The target was immunity protein 70 of a polymorphic toxin system.

Target sequence: MPALFLTAILGYEQPRGDKVGLMLFPGDDDVASPDVSWSYTGFSMFRKWLAQAEGFTLTEMNGFGGERQWRSVSTTLAPLLNHPDDDGPDLTPAQCAAMLPRLEAILDQRQSDDSDPVIRRRIEDVRESITVLRFCVDKDVELIFG

Starting binder sequence: SKILDLDNPADREELVEIIAERAAKSLRKLIEDGEAALVIEDTLAEFVAFYLRRPFKPHASDDVREEIAERVKKKLAQ

The two are predicted to dock like this:
């Protein structure tokens, strides 16, 4: 069990030594298609923020240093949250579609909140994620973590 | 979205602008997060190379890469 054991021990957020960050982009080989990107730290903070919006603490979850099982939380955002940061499977258009309603609800609830630059950054990250996810659904292409 | 032809000058300009804007946005995020507070030529070159790898490797020439890098620097100075 060497590879699976190491993954379970090391978790989802292991640094890539020669990369500056990660990007979510459509698998259509078209640079003009939308994407969204973060530093590794920025993505970690974004996903922690989303988990709080979903009512749970990300660092308690399996894959993020905790032992809480993903089946114990009720979130349609699991394809984004229960995932390595840039080395896991592509997301299918169906998985992208499943996430969109909740991300759109979060955006609608928070998009006028401009009192805190950190919150504005998270809201913009949600908006950009929705754009990429919707593109993947509309074009029937997978979302790549890269 | 269309496939951009680097032999077409208008397509080349569109490609340079798209990649430079996205790379600049990504680098601003790194700076805000304290991960690239000392942005250097190697970090910029890696970002540009990453974006060019998606649809056009090995088509991108050194002069395209340099043009994108210079445009990123201009956008970051704004």
């Amino acid at each position: 069990m060497p590879a699976l054991f190491l993954t379970a021990i090391l978790g989802y957020e292991q640094p890539r030594g020669d990369k500056v960050g990660l990007m979510l982009f459509p698998g259509d080989d078209d640079v003009a298609s939308p994407d969204v990107s973060w530093s590794y730290t920025g993505f970690s903070m974004f996903r922690k923020w989303l988990a709080q919006a979903e009512g749970f603490t990300l660092t308690e979850m399996n894959g993020f240093g905790g032992e809480r099982q993903w089946r114990s939380v009720s979130t349609t955002l699991a394809p984004l949250l229960n995932h390595p940061d840039d080395d896991g499977p592509d997301l299918t258009p169906a998985q992208c579609a499943a996430m969109l309603p909740r991300l759109e609800a979060i955006l609608d609830q928070r998009q006028s909140d401009d009192s805190d630059p950190v919150i504005r950054r998270r809201i913009e990250d949600v908006r950009e994620s929705i754009t990429v996810l919707r593109f993947c659904v509309d074009k029937d292409v997978e979302l790549i973590f890269g | 979205s269309k496939i951009l032809d680097l032999d077409n000058p208008a397509d080349r300009e569109e490609l340079v602008e798209i990649i430079a804007e996205r790379a600049a946005k990504s680098l601003r995020k790194l700076i805000e997060d304290g991960e690239a507070a000392l942005v250097i030529e190697d970090t910029l070159a890696e970002f540009v190379a990453f974006y060019l790898r998606r649809p056009f490797k090995p088509h991108a020439s050194d002069d395209v890469r340099e043009e994108i890098a210079e445009r990123v620097k201009k956008k970051l100075a704004q």

All structures were modelled, and whether a mutation strengthened, weakened or maintained binding was decided by computation rather than measurement.

## Variant 1: Pro55Ala

Pro55Ala, in the binder's second helix, was predicted to be strongly beneficial. Proline had only grazed target Asp29 and Val31, whereas alanine packed against Val31, as did the neighbouring binder Arg54. Alanine suits a helical backbone better than proline and may have let this segment settle against the target's loop. The variant became the parent, the design on which further mutations were made.

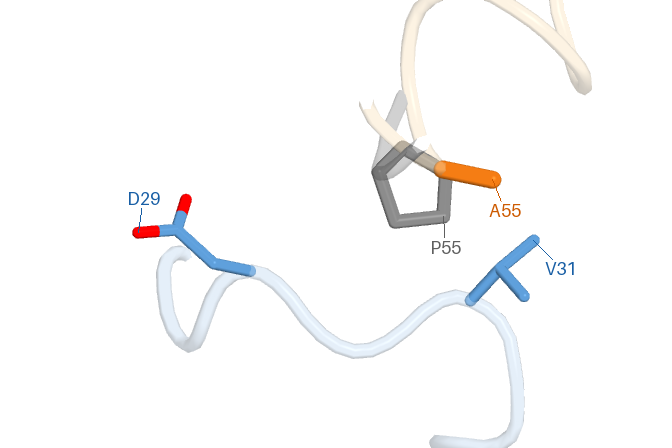
Pro55Ala, with the old side chain in gray, the new one in orange, and target Asp29 and Val31 in blue. Here and below, any dashes link polar atoms that lie close in one sampled model; some don't hold up in repeat predictions, and the text doesn't count them.

## Variant 2: Arg54Lys

With Arg54Lys, in the second helix, computed binding went down. Like arginine, lysine lay against target Phe25 and Val31 and formed a salt bridge with Asp35, so its contacts did not explain the loss. Arginine's broad, flat guanidinium group may have fitted the site better than a compact amine of the same charge. Arg54 was retained.

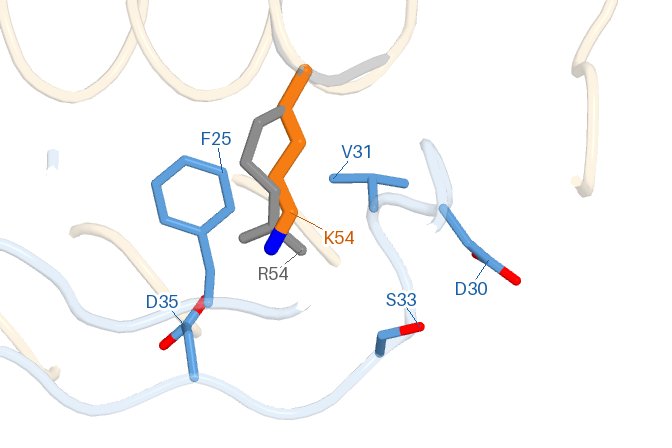
Arg54Lys near target Phe25, Val31 and Asp35, with the old binder laid onto the new pose.

## Variant 3: Arg22Gln

The first-helix variant Arg22Gln was predicted to bind much more weakly. Arginine had hydrogen-bonded to the backbone of target Val31, Ala32 and Ser33 while forming a salt bridge with Asp35. Glutamine, shorter and uncharged, kept only the bond to Ser33. This acidic loop appeared to favor a long cation able to reach backbone carbonyls and a carboxylate together, and the parent was kept.

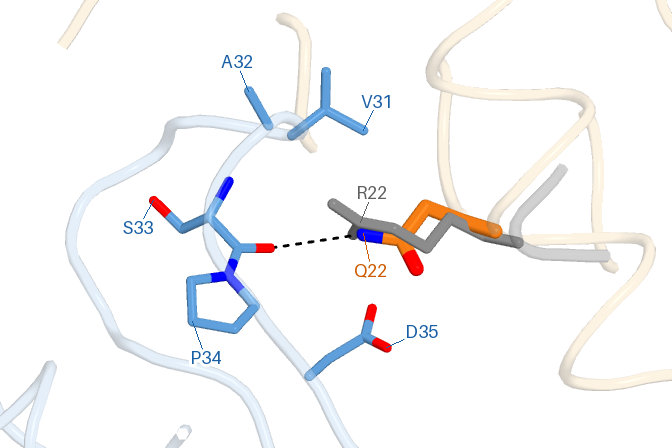
Arg22Gln beside the target loop from Val31 to Asp35.

## Variant 4: Lys2Arg/Lys29Glu

Computed binding fell sharply with Lys2Arg/Lys29Glu. Binder position 2 stayed at the fringe of the interface with either residue. In the first helix, Lys29 had formed salt bridges with target Asp125 and Glu128; glutamate lost them and brought a negative charge close to Glu128. The charge reversal was the likelier cause, although it was not tested alone. Neither mutation was kept.

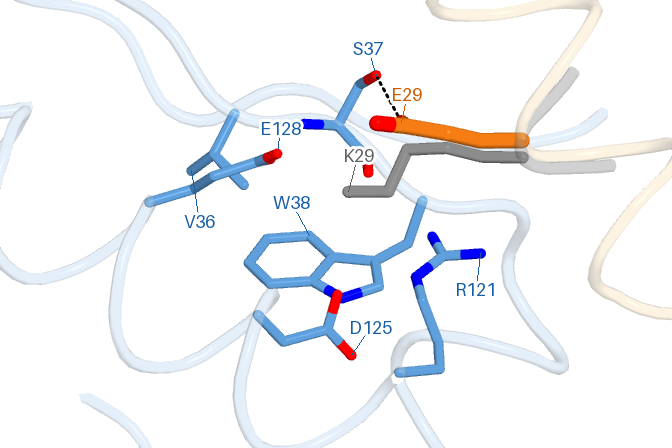
Lys29Glu among target Ser37, Arg121, Asp125 and Glu128.

## Variant 5: Lys29Phe/Leu38Phe/Arg54Phe

Lys29Phe/Leu38Phe/Arg54Phe was predicted to be strongly deleterious and was discarded. The variant could not be placed reliably on the target, leaving its contacts unknown. In the parent, Lys29 had paired with target Asp125 and Glu128, Arg54 had paired with Asp35, and Leu38 had rested on Val20. Phenylalanine cannot form salt bridges, so losing both cations was a plausible explanation.

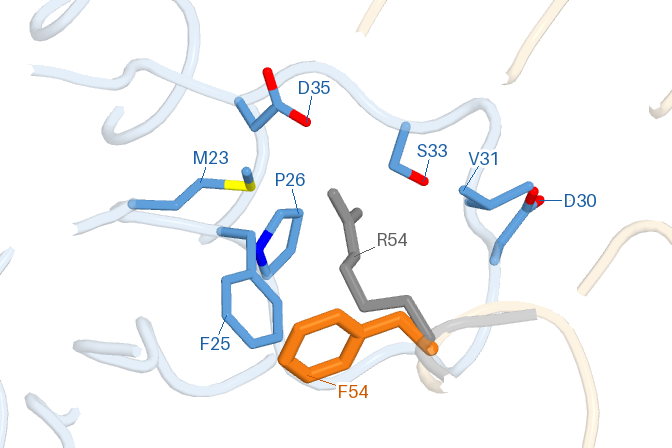
Arg54Phe near target Phe25, Val31 and Asp35, with the variant laid onto the parent's pose.

## Variant 6: Lys29Arg/Tyr51Glu

The pair Lys29Arg/Tyr51Glu was predicted to bind far worse, and the parent stood. No dependable model of this complex emerged. Arginine preserved the charge at binder position 29, whereas glutamate replaced a second-helix ring that had lain against target Met23. Suspicion therefore fell on Tyr51Glu, which added a carboxylate to a binder facing an already acidic loop.

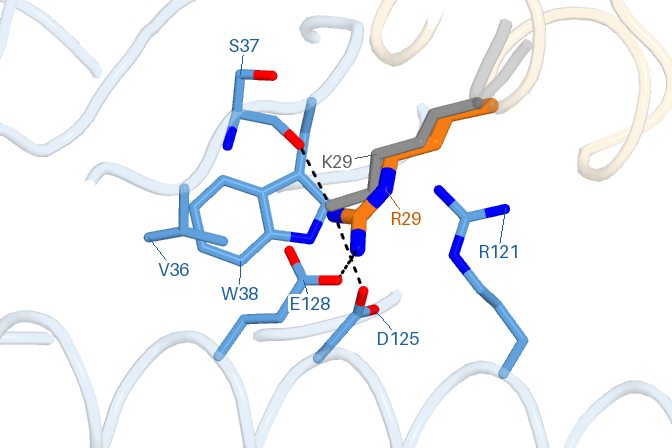
Lys29Arg with target Ser37, Arg121, Asp125 and Glu128.

## Variant 7: Lys29Arg/Val48Ile/Phe56Lys

Computed binding went up with Lys29Arg/Val48Ile/Phe56Lys. Arg29 kept lysine's hydrogen bond to the backbone of target Ser37 and its salt bridge with Asp125, but exchanged Glu128 for Glu124 as a partner. In the loop after the second helix, Lys56 lay against target Asp29 as phenylalanine had, and added a salt bridge to it. Binder position 48 made no lasting contact before or after.

Better charge pairing was a reasonable inference, though no single mutation could be credited. The result also suggested that Tyr51Glu had been the liability in variant 6. All three mutations entered the parent.

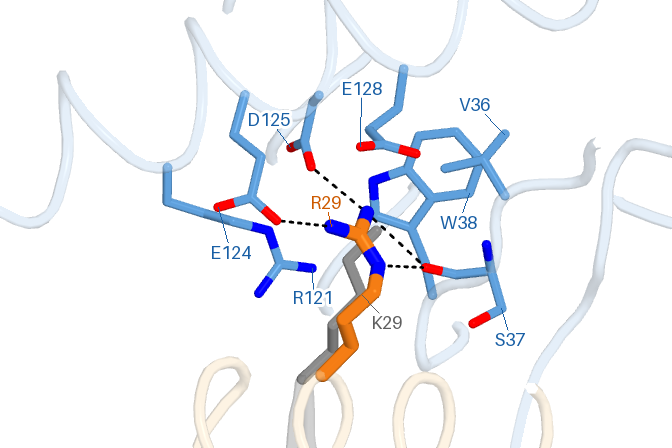
Lys29Arg with target Ser37, Arg121, Glu124, Asp125 and Glu128.

## Variant 8: Ile18Leu

Ile18Leu, in the first helix, was predicted to bind more tightly and was carried forward. Isoleucine had packed against target Val31 and Ala32, and leucine kept only Val31. Meanwhile, binder Arg54 traded its salt bridge with target Asp35 for one with Asp28 and gained a hydrogen bond to the backbone of Pro26. Moving the side chain's branch point may thus have helped indirectly, by changing how the target loop was held.

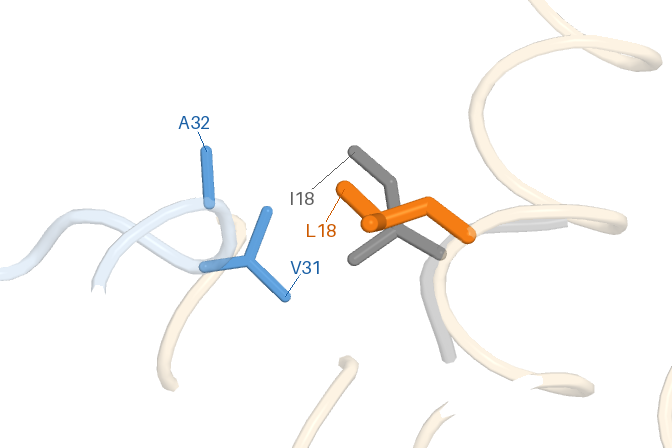
Ile18Leu next to target Val31 and Ala32.

## Variant 9: Leu38Val

Leu38Val, in the loop between the helices, was predicted to be neutral. The shorter valine lost leucine's contact with target Val20, while binder Leu30 gained one with target Trp38. The Val20 contact seemed either to contribute little or to be easily offset. The parent kept leucine.

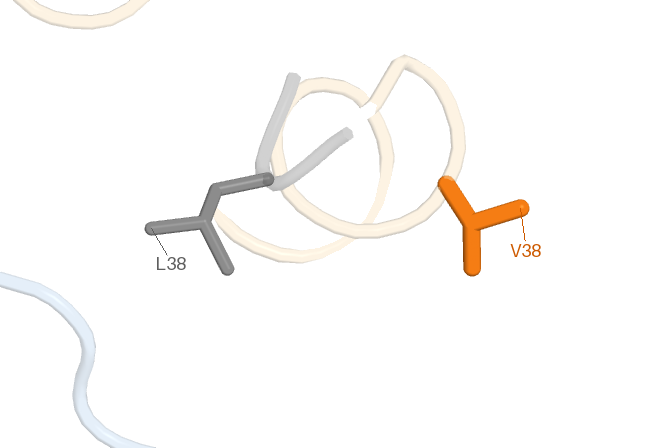
Leu38Val, with the old binder laid onto the new pose and no target residue close enough to be drawn.

## Variant 10: Glu46Arg

Glu46Arg, in the second helix, left computed binding essentially unchanged. Glutamate had only brushed target Asp18, and arginine brushed Asp18 and Lys19 without forming a salt bridge. A charge reversal probably mattered little at so peripheral a site, beside target residues of both signs. It was not adopted.

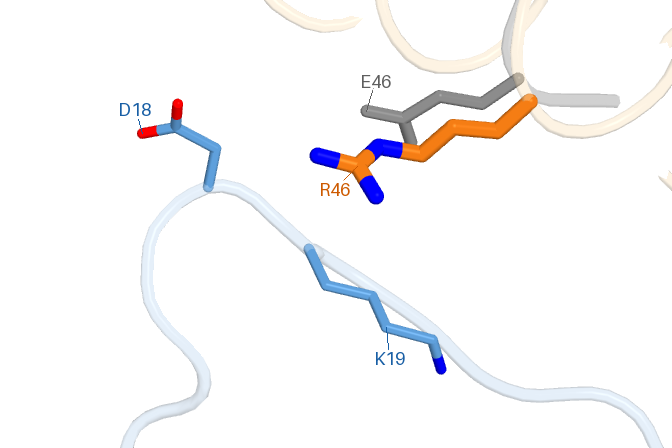
Glu46Arg near target Asp18 and Lys19.

## Variant 11: Leu4Tyr/Ala37Gly

The two loop mutations Leu4Tyr/Ala37Gly were together predicted to be beneficial. Neither original residue had made a steady contact, and their replacements only approached the target, Tyr4 at Val31 and Gly37 at Val20. Elsewhere, binder Leu30 gained packing against target Ser37 and Trp38, while binder Leu38 left Val20. The light new contacts hardly explained the gain, which may have reflected a small adjustment of the first helix along the target's strand. This variant became the parent.

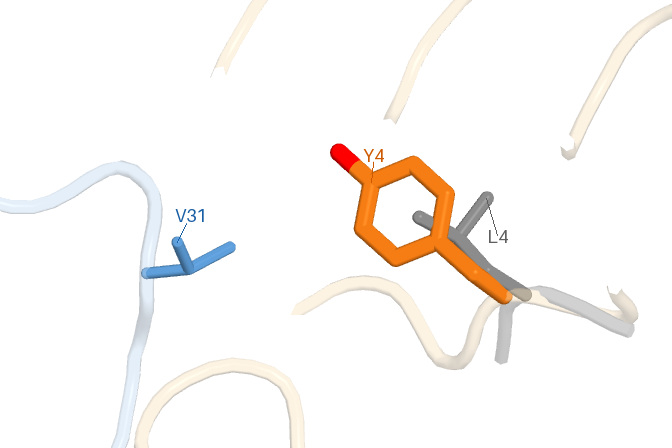
Leu4Tyr near target Val31.

## Variant 12: Leu30Tyr

The first-helix variant Leu30Tyr was predicted to bind about as well as the parent. Leucine had covered target Ser37, Trp38 and Ser39. Tyrosine kept those contacts, extended to Val20 and Gly21, and hydrogen-bonded to the backbone of Leu22 and Trp38. The cost of removing water from its hydroxyl may have cancelled the value of these additions. Leu30 was retained.

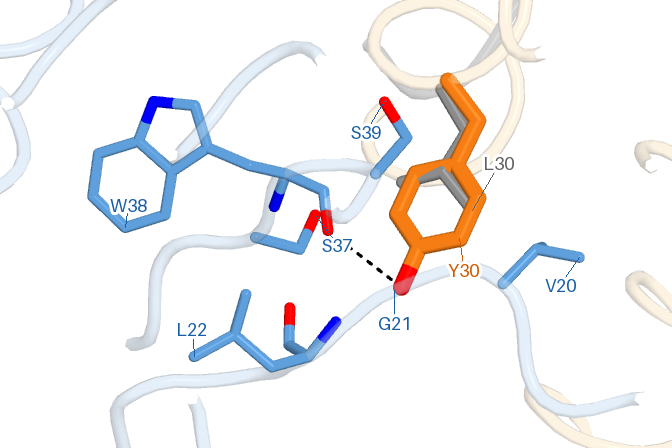
Leu30Tyr among target residues Val20 to Leu22 and Ser37 to Ser39.

## Variant 13: Glu32Trp/Asp33Gly

Glu32Trp/Asp33Gly, at the end of the first helix, was predicted to bind more weakly. Both acids had formed salt bridges with target Arg121, and Asp33 had also hydrogen-bonded to the side chain and backbone of target Ser39. Tryptophan packed against Arg121, while glycine scarcely reached Ser39. Packing apparently could not replace this polar network, although the two mutations were not separated. Both were dropped.

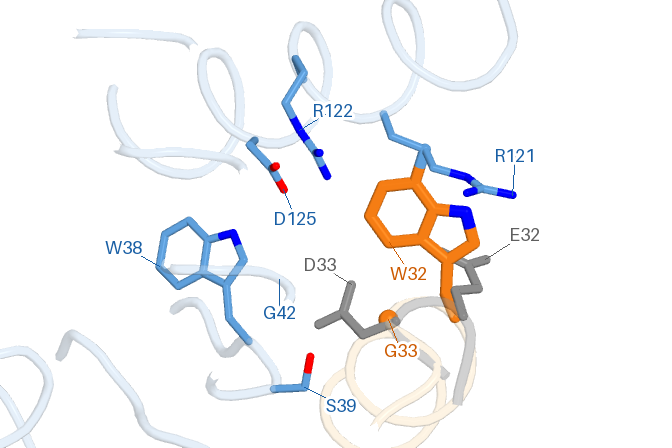
Glu32Trp/Asp33Gly with target Trp38, Ser39, Gly42 and Arg121.

## Variant 14: Ser26Ala

Computed binding held steady with Ser26Ala, in the first helix. In the parent, Ser26 had hydrogen-bonded to target Ser37 through its own backbone; alanine made only glancing contact with target Met23 and Ser37. The serine hydroxyl therefore appeared dispensable when another small residue took its place. The parent was unchanged.

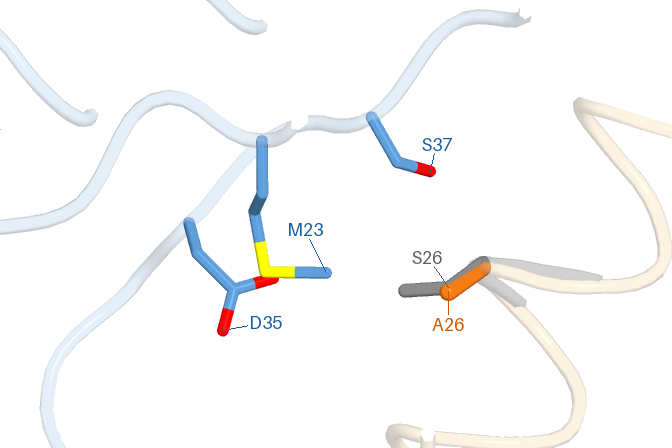
Ser26Ala facing target Met23, Asp35 and Ser37.

## Variant 15: Asp7Asn/Ser26Arg/Arg53Asp

Asp7Asn/Ser26Arg/Arg53Asp was predicted to be deleterious and was set aside. Binder positions 7 and 53 had no stable target contact in either form. Arg26 lost serine's hydrogen bond and lay against target Met23 and Ser37, while binder Leu30 moved from target Ser37 and Trp38 to Val20. The long arginine may have crowded its neighbour, though a longer-range effect of the charge reversal at position 53 could not be excluded.

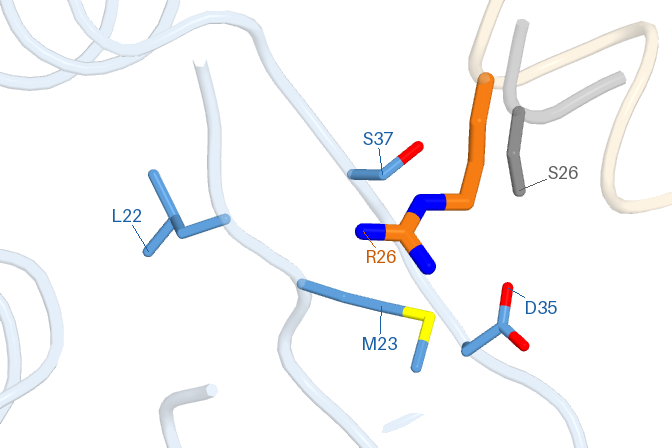
Ser26Arg facing target Leu22, Met23, Asp35 and Ser37.

## Variant 16: Arg29Trp/Phe50Ser

With Arg29Trp/Phe50Ser, computed binding dropped steeply. Tryptophan rested on target Ser37 and Arg121 but lacked arginine's hydrogen bonds and its salt bridges with Glu124 and Asp125. In the second helix, Phe50 had packed against target Met23 and Phe25, and serine held neither. A charged anchor and a hydrophobic one were removed together, so either loss could have dominated. The parent was kept.

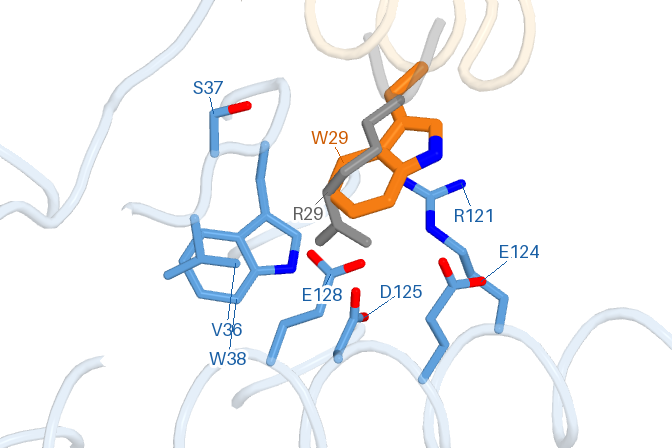
Arg29Trp among target Ser37, Arg121, Glu124 and Asp125.

## Variant 17: Arg22Asn/Tyr51Asn

The Arg22Asn/Tyr51Asn variant was predicted to bind worse. Asn22 kept a hydrogen bond to the backbone of target Val31 but lost arginine's links to Ser33 and Asp35. Binder Tyr51 had packed against target Val31 and Asp35 and hydrogen-bonded to the latter, whereas asparagine only skimmed Val31. Both replacements were probably too short to engage Asp35, and neither was carried forward.

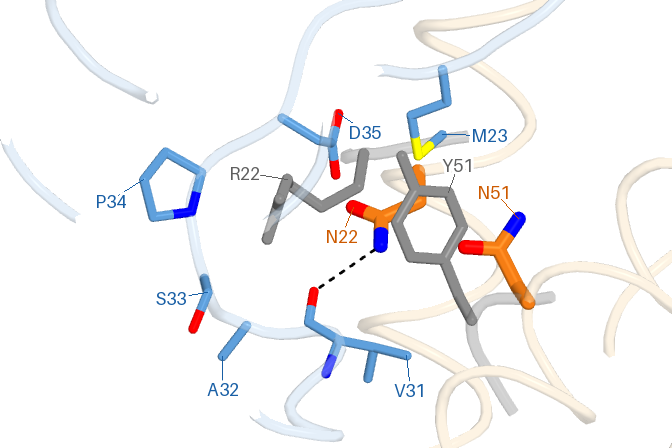
Arg22Asn/Tyr51Asn beside target Met23 and the loop from Val31 to Asp35.

## Variant 18: Tyr4Phe/Leu18Tyr/Ala55Val

Tyr4Phe/Leu18Tyr/Ala55Val was predicted to bind far more weakly and was rejected. All three binder positions lay around target Val31. Phe4 lost tyrosine's faint contact with it, Tyr18 and Val55 maintained their predecessors' packing, and Tyr18 added hydrogen bonds to the backbone of target Val31 and Ala32. However, the main-chain hydrogen bond between binder Arg54 and Val31 disappeared. Extra bulk at position 18, position 55 or both may have disturbed a close fit.

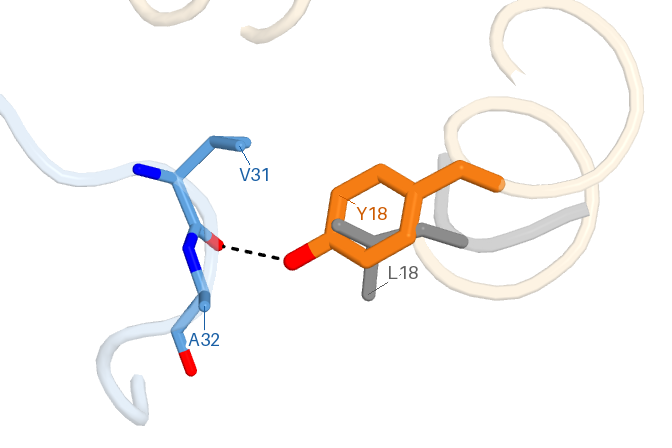
Leu18Tyr next to target Val31 and Ala32.

## Variant 19: Arg22His/Leu30Tyr/Glu32Arg

The first-helix combination Arg22His/Leu30Tyr/Glu32Arg was predicted to be strongly deleterious. The binder shifted on the target. His22 packed against target Phe25 and Val31 without arginine's hydrogen bonds or salt bridge, and Tyr30 bonded to the backbone of target Leu22 in place of leucine's packing along the strand. Arg32 faced target Arg121 with a like charge where glutamate had formed a salt bridge. Because Leu30Tyr alone had been neutral in the predictions, the other two mutations were the likelier causes. None was kept.

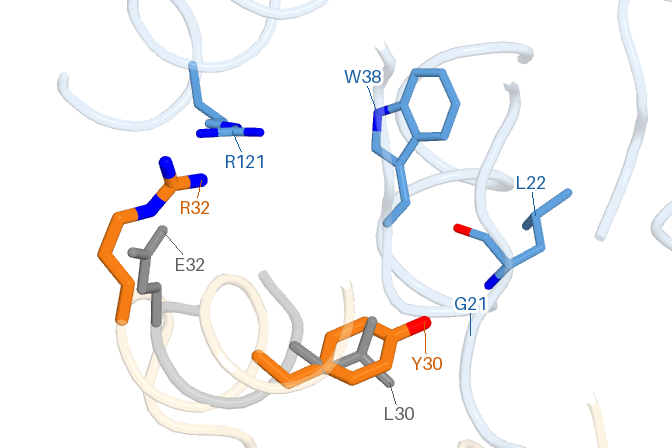
Leu30Tyr and Glu32Arg with target Gly21, Leu22, Trp38 and Arg121, the old binder laid onto the new pose.

## The best design

Variant 11 was the best overall and was predicted to bind far better than the starting design, with a confidently modelled interface. It carried Leu4Tyr/Ile18Leu/Lys29Arg/Ala37Gly/Val48Ile/Pro55Ala/Phe56Lys.

Final binder sequence: SKIYDLDNPADREELVELIAERAAKSLRRLIEDGEAGLVIEDTLAEFIAFYLRRAKKPHASDDVREEIAERVKKKLAQ

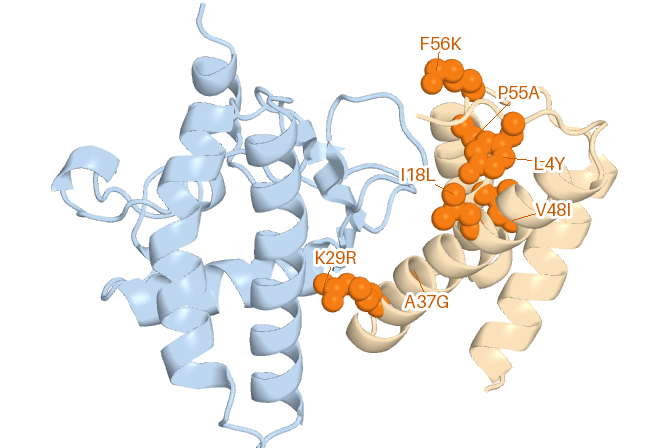
The whole final complex, with the target in pale blue, the binder in pale orange, and side chains that differ from the start as orange spheres.

## What the target wanted from a binder

At the target's acidic loop, from Asp28 to Asp35, the predictions favored long cations that could also hydrogen-bond to the backbone. Single mutations supported arginine at binder positions 22 and 54, and even lysine fell short at 54. Lysine at 56 belonged to a favorable combination. Around target Val31, the preference was for closely fitting nonpolar residues, with leucine at binder position 18 and alanine at 55.

Along the target's helix, the predictions favored matched charges: arginine or lysine at binder position 29 for target Asp125 and its acidic neighbours, and acids at 32 and 33 for target Arg121, with Asp33 also holding target Ser39. Aromatic residues were preferred at binder position 50, against target Met23 and Phe25, and at 51, against Val31 and Asp35. These assignments were less certain because they came from combined mutations. Facing the target's strand, serine or alanine served at binder position 26, and leucine or tyrosine at 30.

The predictions argued against proline at binder position 55 and against removing or reversing the paired charges, and more tentatively against added bulk at 18, 26 and 55. Peripheral changes such as Leu38Val and Glu46Arg made little difference, and extra contacts alone did not ensure better computed binding.